Researcher: The target is bacterial serine acetyltransferase: MRKKATWCYGSDPWPTILKTLATDGTAAMVLYRFTQAARTHRMPVVEMLLNKATNLAGGCVIGRGADFGPGFVLIHSNGVVINGNVRGGSNVLIEHQVTIGADRRQTPVLGSDLFIGAGAKIVGGVTVGDGARIGANAVVVHDVAPNTTVVGIPAKPVQRREDRAAQAAARPSADETNGSQS

The starting minibinder, of 69 residues, is: LEEILREYEEQAAEAFGNPEAGREFVRFFVRLVFGDDPDEEAVLKFLSGEEAKKFFPEMVRIMKEELQN

Co-folded model of the target and the binder:
Amino acid sequence: MRKKATWCYGSDPWPTILKTLATDGTAAMVLYRFTQAARTHRMPVVEMLLNKATNLAGGCVIGRGADFGPGFVLIHSNGVVINGNVRGGSNVLIEHQVTIGADRRQTPVLGSDLFIGAGAKIVGGVTVGDGARIGANAVVVHDVAPNTTVVGIPAKPVQRREDRAAQAAARPSADETNGSQS
Amino acid sequence: LEEILREYEEQAAEAFGNPEAGREFVRFFVRLVFGDDPDEEAVLKFLSGEEAKKFFPEMVRIMKEELQN
């Protein structure tokens, strides 16, 4: 009697836990972390298969080799494309339809504690500093300083609220109590 | 084979707090590598290897962390 069928022949290759998570793209994030672990443990065939499963489950293309620290999350995975040479830090949060791609054989380097808004494009040999926030649909083709919010095409820093208020208060009025402008 | 499978299953079941989830997770791991209808000797060799023994706990840890969030 063959022993192969009883434990290996489930009708469904996916564990129930992963299927429960699949509806919000969380399964893709779990599968991505399995891919990283397989790479760390030098299991390249397993890594390749897990990478394919990640991309299928997430509706995304995370290049094999792309590496992010703890707290990396695809908030919505659909339409995300990340080049396999991309390196990122911890707590990188990425919305849907984000592209992090190469230009002229150079790839972005991402810091930690990032928020990357839906539809943003980060391309080429740029550095995105710690704590940066990338606005929705922004196109980043220049370095982004730490703790800076950038928006637009091409992406440019926004003024902080406090800086705008200080600048407005400094405008042409000489009167400390009555010198306001509307 | 059954003994080593049970060792993997118990580890996962303890971490997930669910024996059936543990069993399913080990089946997923084996099927990932071998697909359907795997040769038992190949599975035994793979699961007895140092790389699989070190890698599988990481998969369990990752899944457990996700379940807690």

Where do they meet?

Modeller: Mainly binder helices 2 and 4 cover a hydrophobic target surface including Ile17, Phe34, Met43 and Leu50, bordered by Trp7, Thr16 and His41. All structures and outcomes here are computed, with no experimental confirmation. Mutations are in the binder, and each design is compared with the incumbent, the best so far.

Researcher: What does K54I do?

Modeller: Lys54 in helix 4 grazes target His41. The design is predicted to bind worse. No reliable pose emerges, and so light a contact hardly explains the loss.

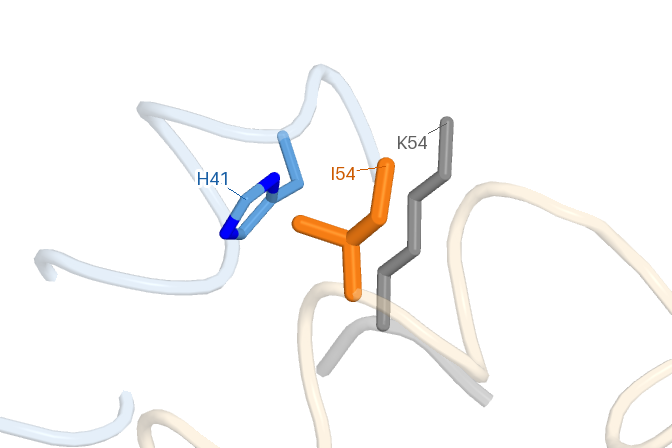
K54I beside target His41, with the old side chain gray, the new one orange and target residues blue. In every panel, a dashed line is a polar contact in that particular model; some don't hold up in repeat predictions, and the text doesn't count them.

Researcher: And D39Q?

Modeller: Loop residue Asp39 has no stable target contact. Predicted binding is essentially unchanged. Glutamine finds no partner either, and the start remains the incumbent.

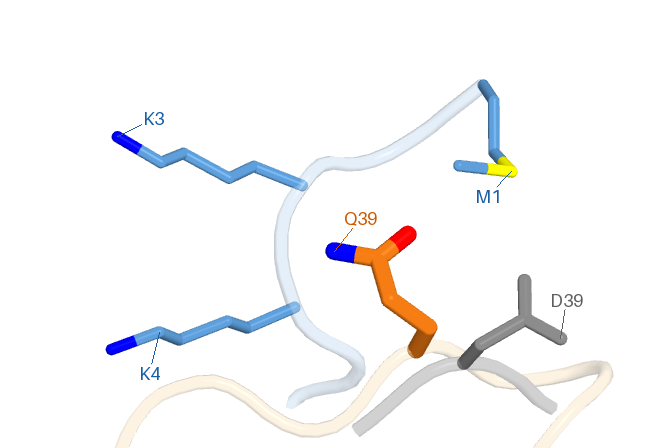
D39Q with target Met1, Lys3 and Lys4.

Researcher: What about E24T+I62W?

Modeller: Glu24 in helix 2 hydrogen-bonds to target Thr16, while Ile62 in helix 4 rests against target Arg33 and Phe34. The pair is predicted to impair binding. The pose is uncertain; a lost hydrogen bond or crowding by tryptophan could be responsible.

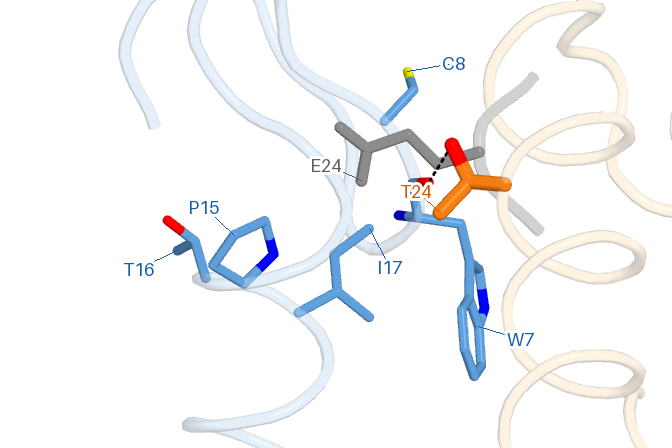
E24T with target Pro15, Thr16 and Ile17.

Researcher: How does D37M+F55Y fare?

Modeller: Loop residue Asp37 has no lasting contact, but Phe55 in helix 4 nestles among target Ala37, Ala38, His41, Met43 and Val46. This design is predicted to bind worse, with no dependable pose. Tyrosine's hydroxyl may suit that mostly nonpolar pocket poorly, though neither mutation is isolated.

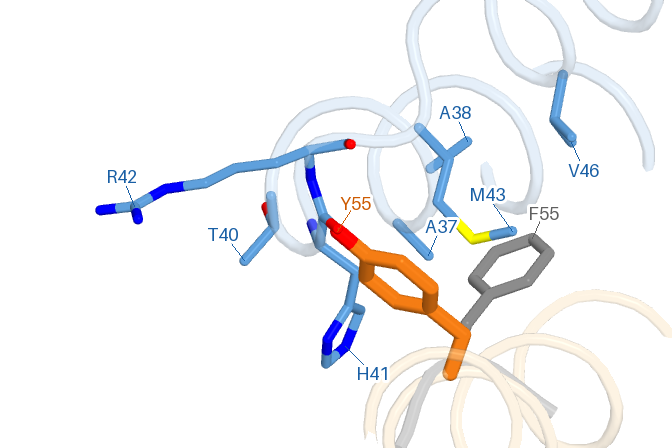
F55Y laid onto the earlier pose, with target Ala37, Ala38, His41 and Met43.

Researcher: And V30Y+E58D?

Modeller: Binder Val30 in helix 2 lacks a steady partner, and Glu58 in helix 4 leans on target His41. Together the mutations are predicted to improve binding, making this the incumbent. The pose shifts: Tyr30 and Arg27 meet target Tyr9, Glu24 hydrogen-bonds to the target's Ile17 backbone, and Asp58 to target His41. The shorter acid may position its carboxylate better, but either mutation could contribute.

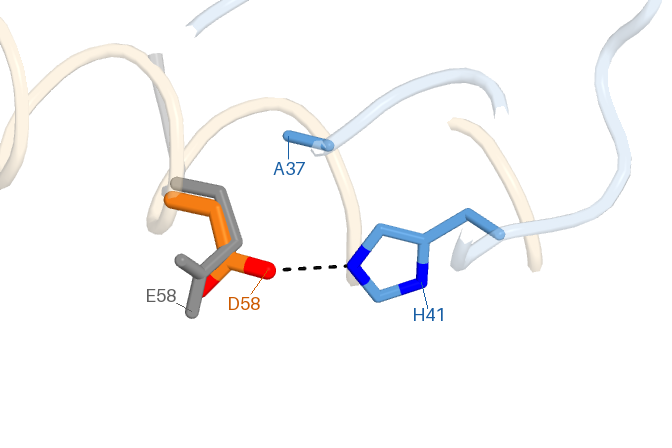
E58D with target Ala37 and His41.

Researcher: What happens with R27K?

Modeller: Arg27 in helix 2 touches target Tyr9 and Pro15 and forms a salt bridge with target Asp12. The design is predicted to bind about equally well, so arginine stays. Lysine holds none of those contacts, suggesting they add little here.

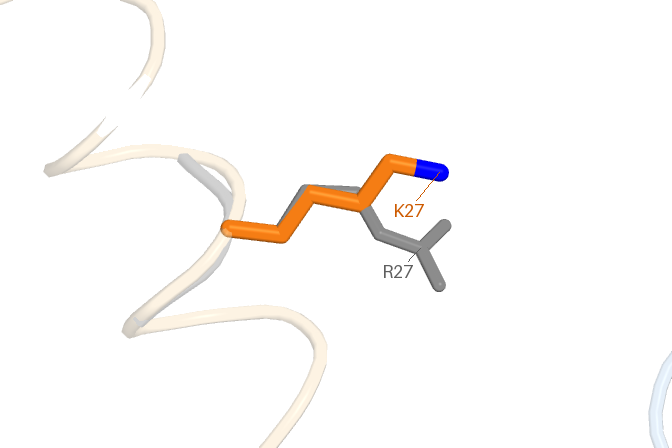
R27K, with the old binder laid onto the new pose.

Researcher: And L32W+D36H?

Modeller: Leu32 in helix 2 contacts target Leu50, and loop residue Asp36 contacts target Gly10. This design is predicted to bind far worse. It has no reliable pose; tryptophan may be too bulky, though histidine could also matter.

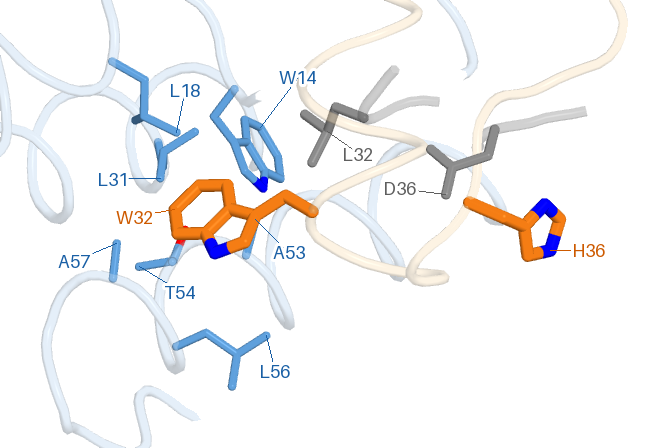
L32W+D36H laid onto the earlier pose, with target Trp14, Leu18, Leu31 and Ala53.

Researcher: What does I62D do?

Modeller: Ile62 lies against target Arg33 and Phe34. Aspartate is predicted to impair binding severely. Its placement is uncertain, but the position probably needs nonpolar packing more than a charge near that arginine.

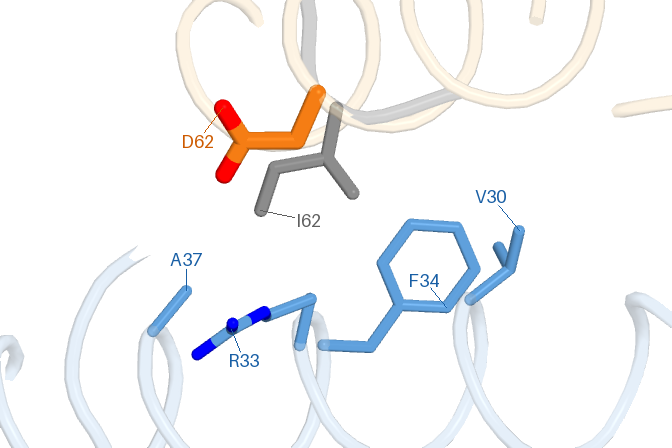
I62D laid onto the earlier pose, with target Val30, Arg33, Phe34 and Ala37.

Researcher: How about R23E+F28Y?

Modeller: In helix 2, Arg23 brushes target Tyr9, while Phe28 sits among target Trp14, Pro15, Leu18, Leu31 and Phe34. The design is predicted to bind worse. In a shifted pose, Glu23 has no stable partner, Tyr28 meets target Leu18 and Leu21, and contacts elsewhere with target Tyr9 and Met43 disappear. Burying a hydroxyl may be costly, although the charge reversal could contribute.

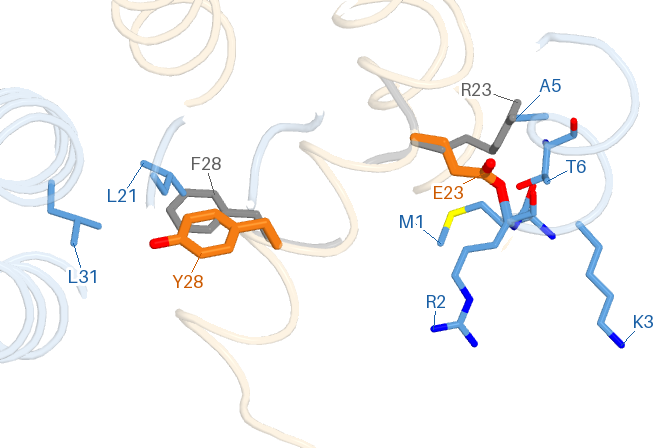
R23E+F28Y, with the old binder laid onto the new pose and target residues including Leu21 and Leu31.

Researcher: And Y30I+D58E?

Modeller: Tyr30 touches target Tyr9, and Asp58 hydrogen-bonds to target His41. Replacing both is predicted to impair binding. The pose moves, Ile30 makes no lasting contact, and Glu58 touches the histidine without that bond. Either loss could explain it.

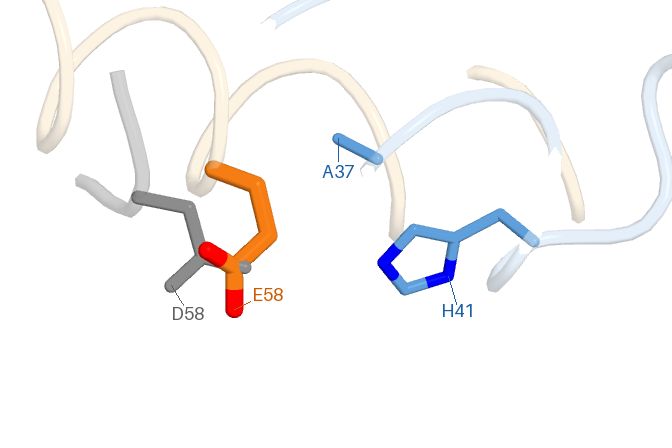
D58E with target Ala37 and His41.

Researcher: What about E40L?

Modeller: Glu40 in helix 3 just reaches target Lys4. With leucine, the design is predicted to bind worse. Leu40 finds no steady partner, and the shifted binder loses packing against target Thr16 and Tyr9. Attraction between acid and lysine may help orient it.

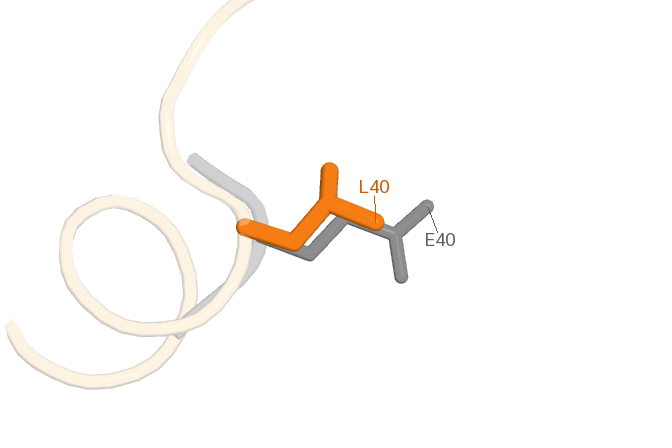
E40L, with the old binder laid onto the new pose.

Researcher: And L32P?

Modeller: Leu32 rests on target Leu50. Proline is predicted to impair binding greatly, leaving no trustworthy pose. It probably both removes leucine's fit and disrupts the helix.

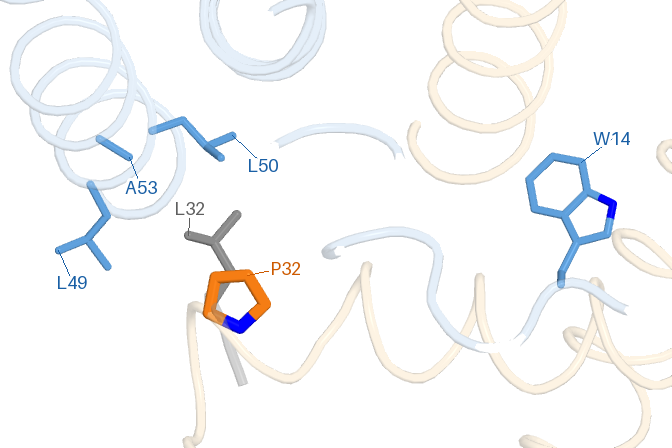
L32P with target Trp14, Leu49, Leu50 and Ala53.

Researcher: How does E9V+M63R fare?

Modeller: Binder Glu9 in helix 1 hydrogen-bonds to target Tyr9, and Met63 in helix 4 contacts target Ile17, Leu21 and Phe34. The design is predicted to bind far worse, and its pose is unresolved. Charge in a hydrophobic patch is a plausible cause, as is losing the hydrogen bond.

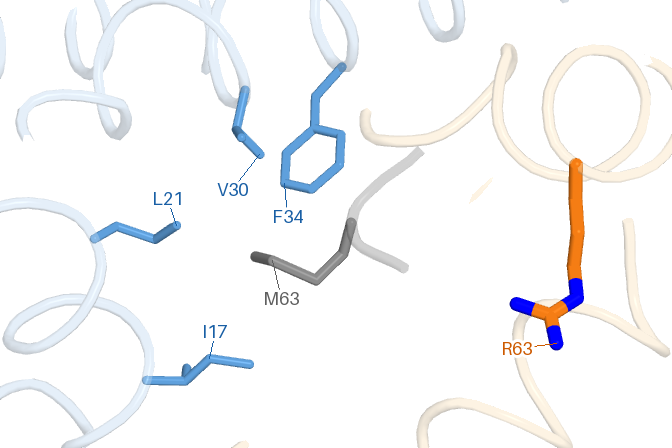
M63R laid onto the earlier pose, with target Ile17, Leu21, Val30 and Phe34.

Researcher: What about Y30V+E51Q?

Modeller: Tyr30 touches target Tyr9, and Glu51 in helix 4 touches target Met43. This design is predicted to bind far better and becomes the incumbent, keeping Asp58. As the pose shifts, binder Val30 meets target Trp7 and Arg27 leaves target Tyr9. Gln51 keeps the methionine contact and hydrogen-bonds to the target backbone at His41 and Arg42. An amide can donate hydrogen bonds where a carboxylate cannot, which may help, though both mutations arrive together.

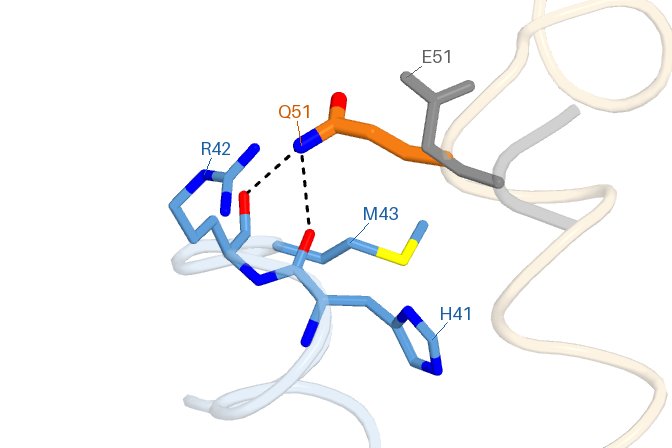
E51Q with target His41, Arg42 and Met43.

Researcher: And M59V?

Modeller: Met59 in helix 4 lies against target Phe34. Valine is predicted to impair binding. It keeps that contact, and the binder gains others with target Thr16 and Ile17, so contacts do not explain the result. Valine's lower helix propensity might.

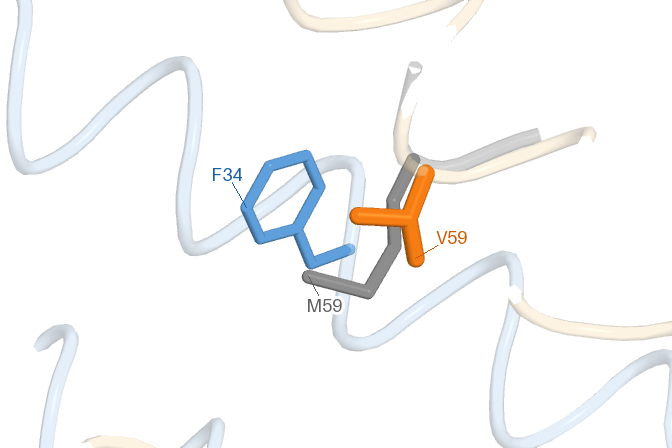
M59V with target Phe34.

Researcher: What does V30Q do?

Modeller: Binder Val30 rests against target Trp7. The design is predicted to bind worse. Glutamine has no stable contact, so a small hydrophobic interaction is probably forfeited.

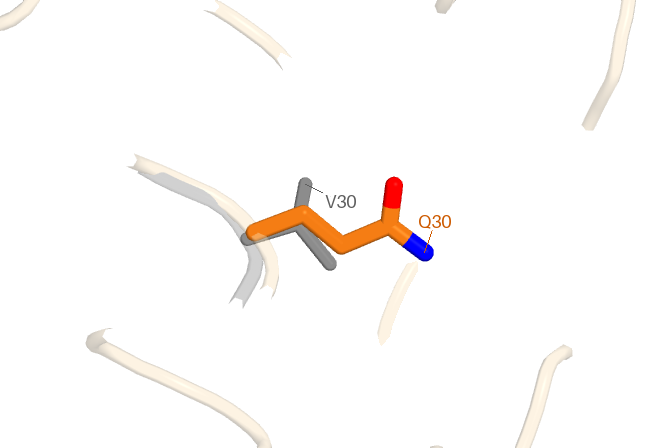
V30Q, with the old binder laid onto the new pose.

Researcher: And F55L?

Modeller: Phe55 occupies the pocket of target Ala37, Ala38, His41, Met43 and Val46. Leucine is predicted to improve binding and joins the incumbent. It keeps all those partners except Val46. The pose shifts, with Glu24 hydrogen-bonding to target Thr16 and Phe28 reaching target Pro15. A smaller nonpolar residue may let the binder settle better.

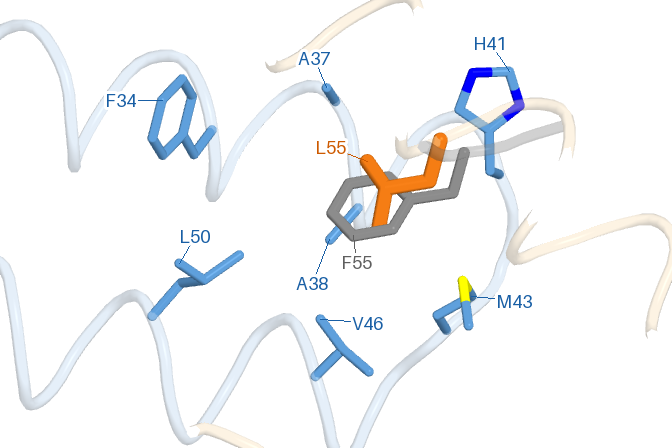
F55L with target Ala37, Ala38, His41, Met43 and Val46.

Researcher: How about F28D+L32M?

Modeller: Phe28 contacts target Trp14, Pro15 and Phe34, and Leu32 contacts target Leu49 and Leu50. The design is predicted to bind far worse. Asp28 hydrogen-bonds to the target backbone at Thr16 and Ile17, and Met32 meets target Leu31, Phe34 and Leu50, while contacts elsewhere with target Trp7, Cys8 and Thr16 are lost. The new bonds probably cannot repay lost aromatic packing, though methionine may share the blame.

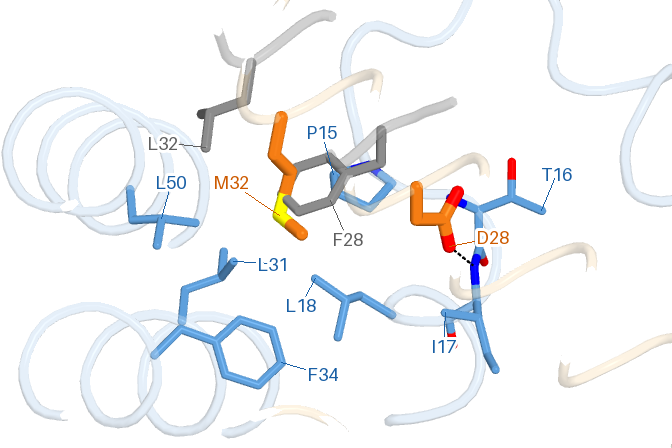
F28D+L32M with target Pro15, Thr16, Ile17, Phe34 and Leu50.

Researcher: Which design is best overall?

Modeller: The one carrying E51Q+F55L+E58D, predicted to bind far better than the start, with a confidently modelled interface: LEEILREYEEQAAEAFGNPEAGREFVRFFVRLVFGDDPDEEAVLKFLSGEQAKKLFPDMVRIMKEELQN

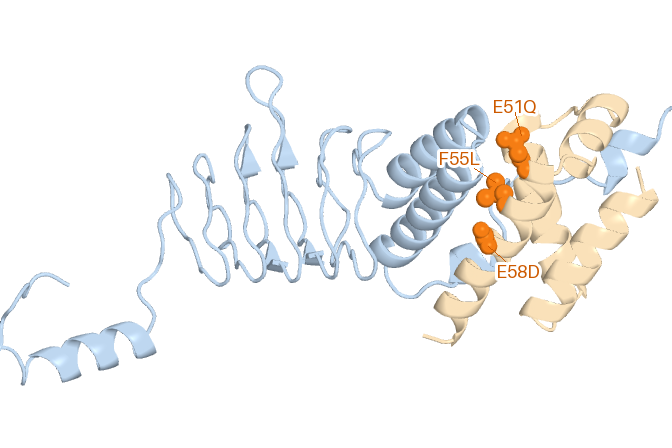
The final complex, with the target pale blue, the binder pale orange and the E51Q+F55L+E58D side chains as orange spheres.

Researcher: What does this target want from a binder?

Modeller: The predictions favor a hydrophobic core of binder Phe28, Leu32, Met59, Ile62 and Met63 over the target surface around Ile17, Phe34 and Leu50. They prefer leucine to an aromatic ring at binder position 55, and valine to glutamine at 30, beside target Trp7.

At the rim they favor well-placed polar groups: binder Gln51 and Asp58 around target His41, Glu24 at target Thr16, and Glu40 near target Lys4. They disfavor charge, added hydroxyls or tryptophan in the core, proline at binder position 32 and valine at 59, although several of these warnings rest on paired mutations.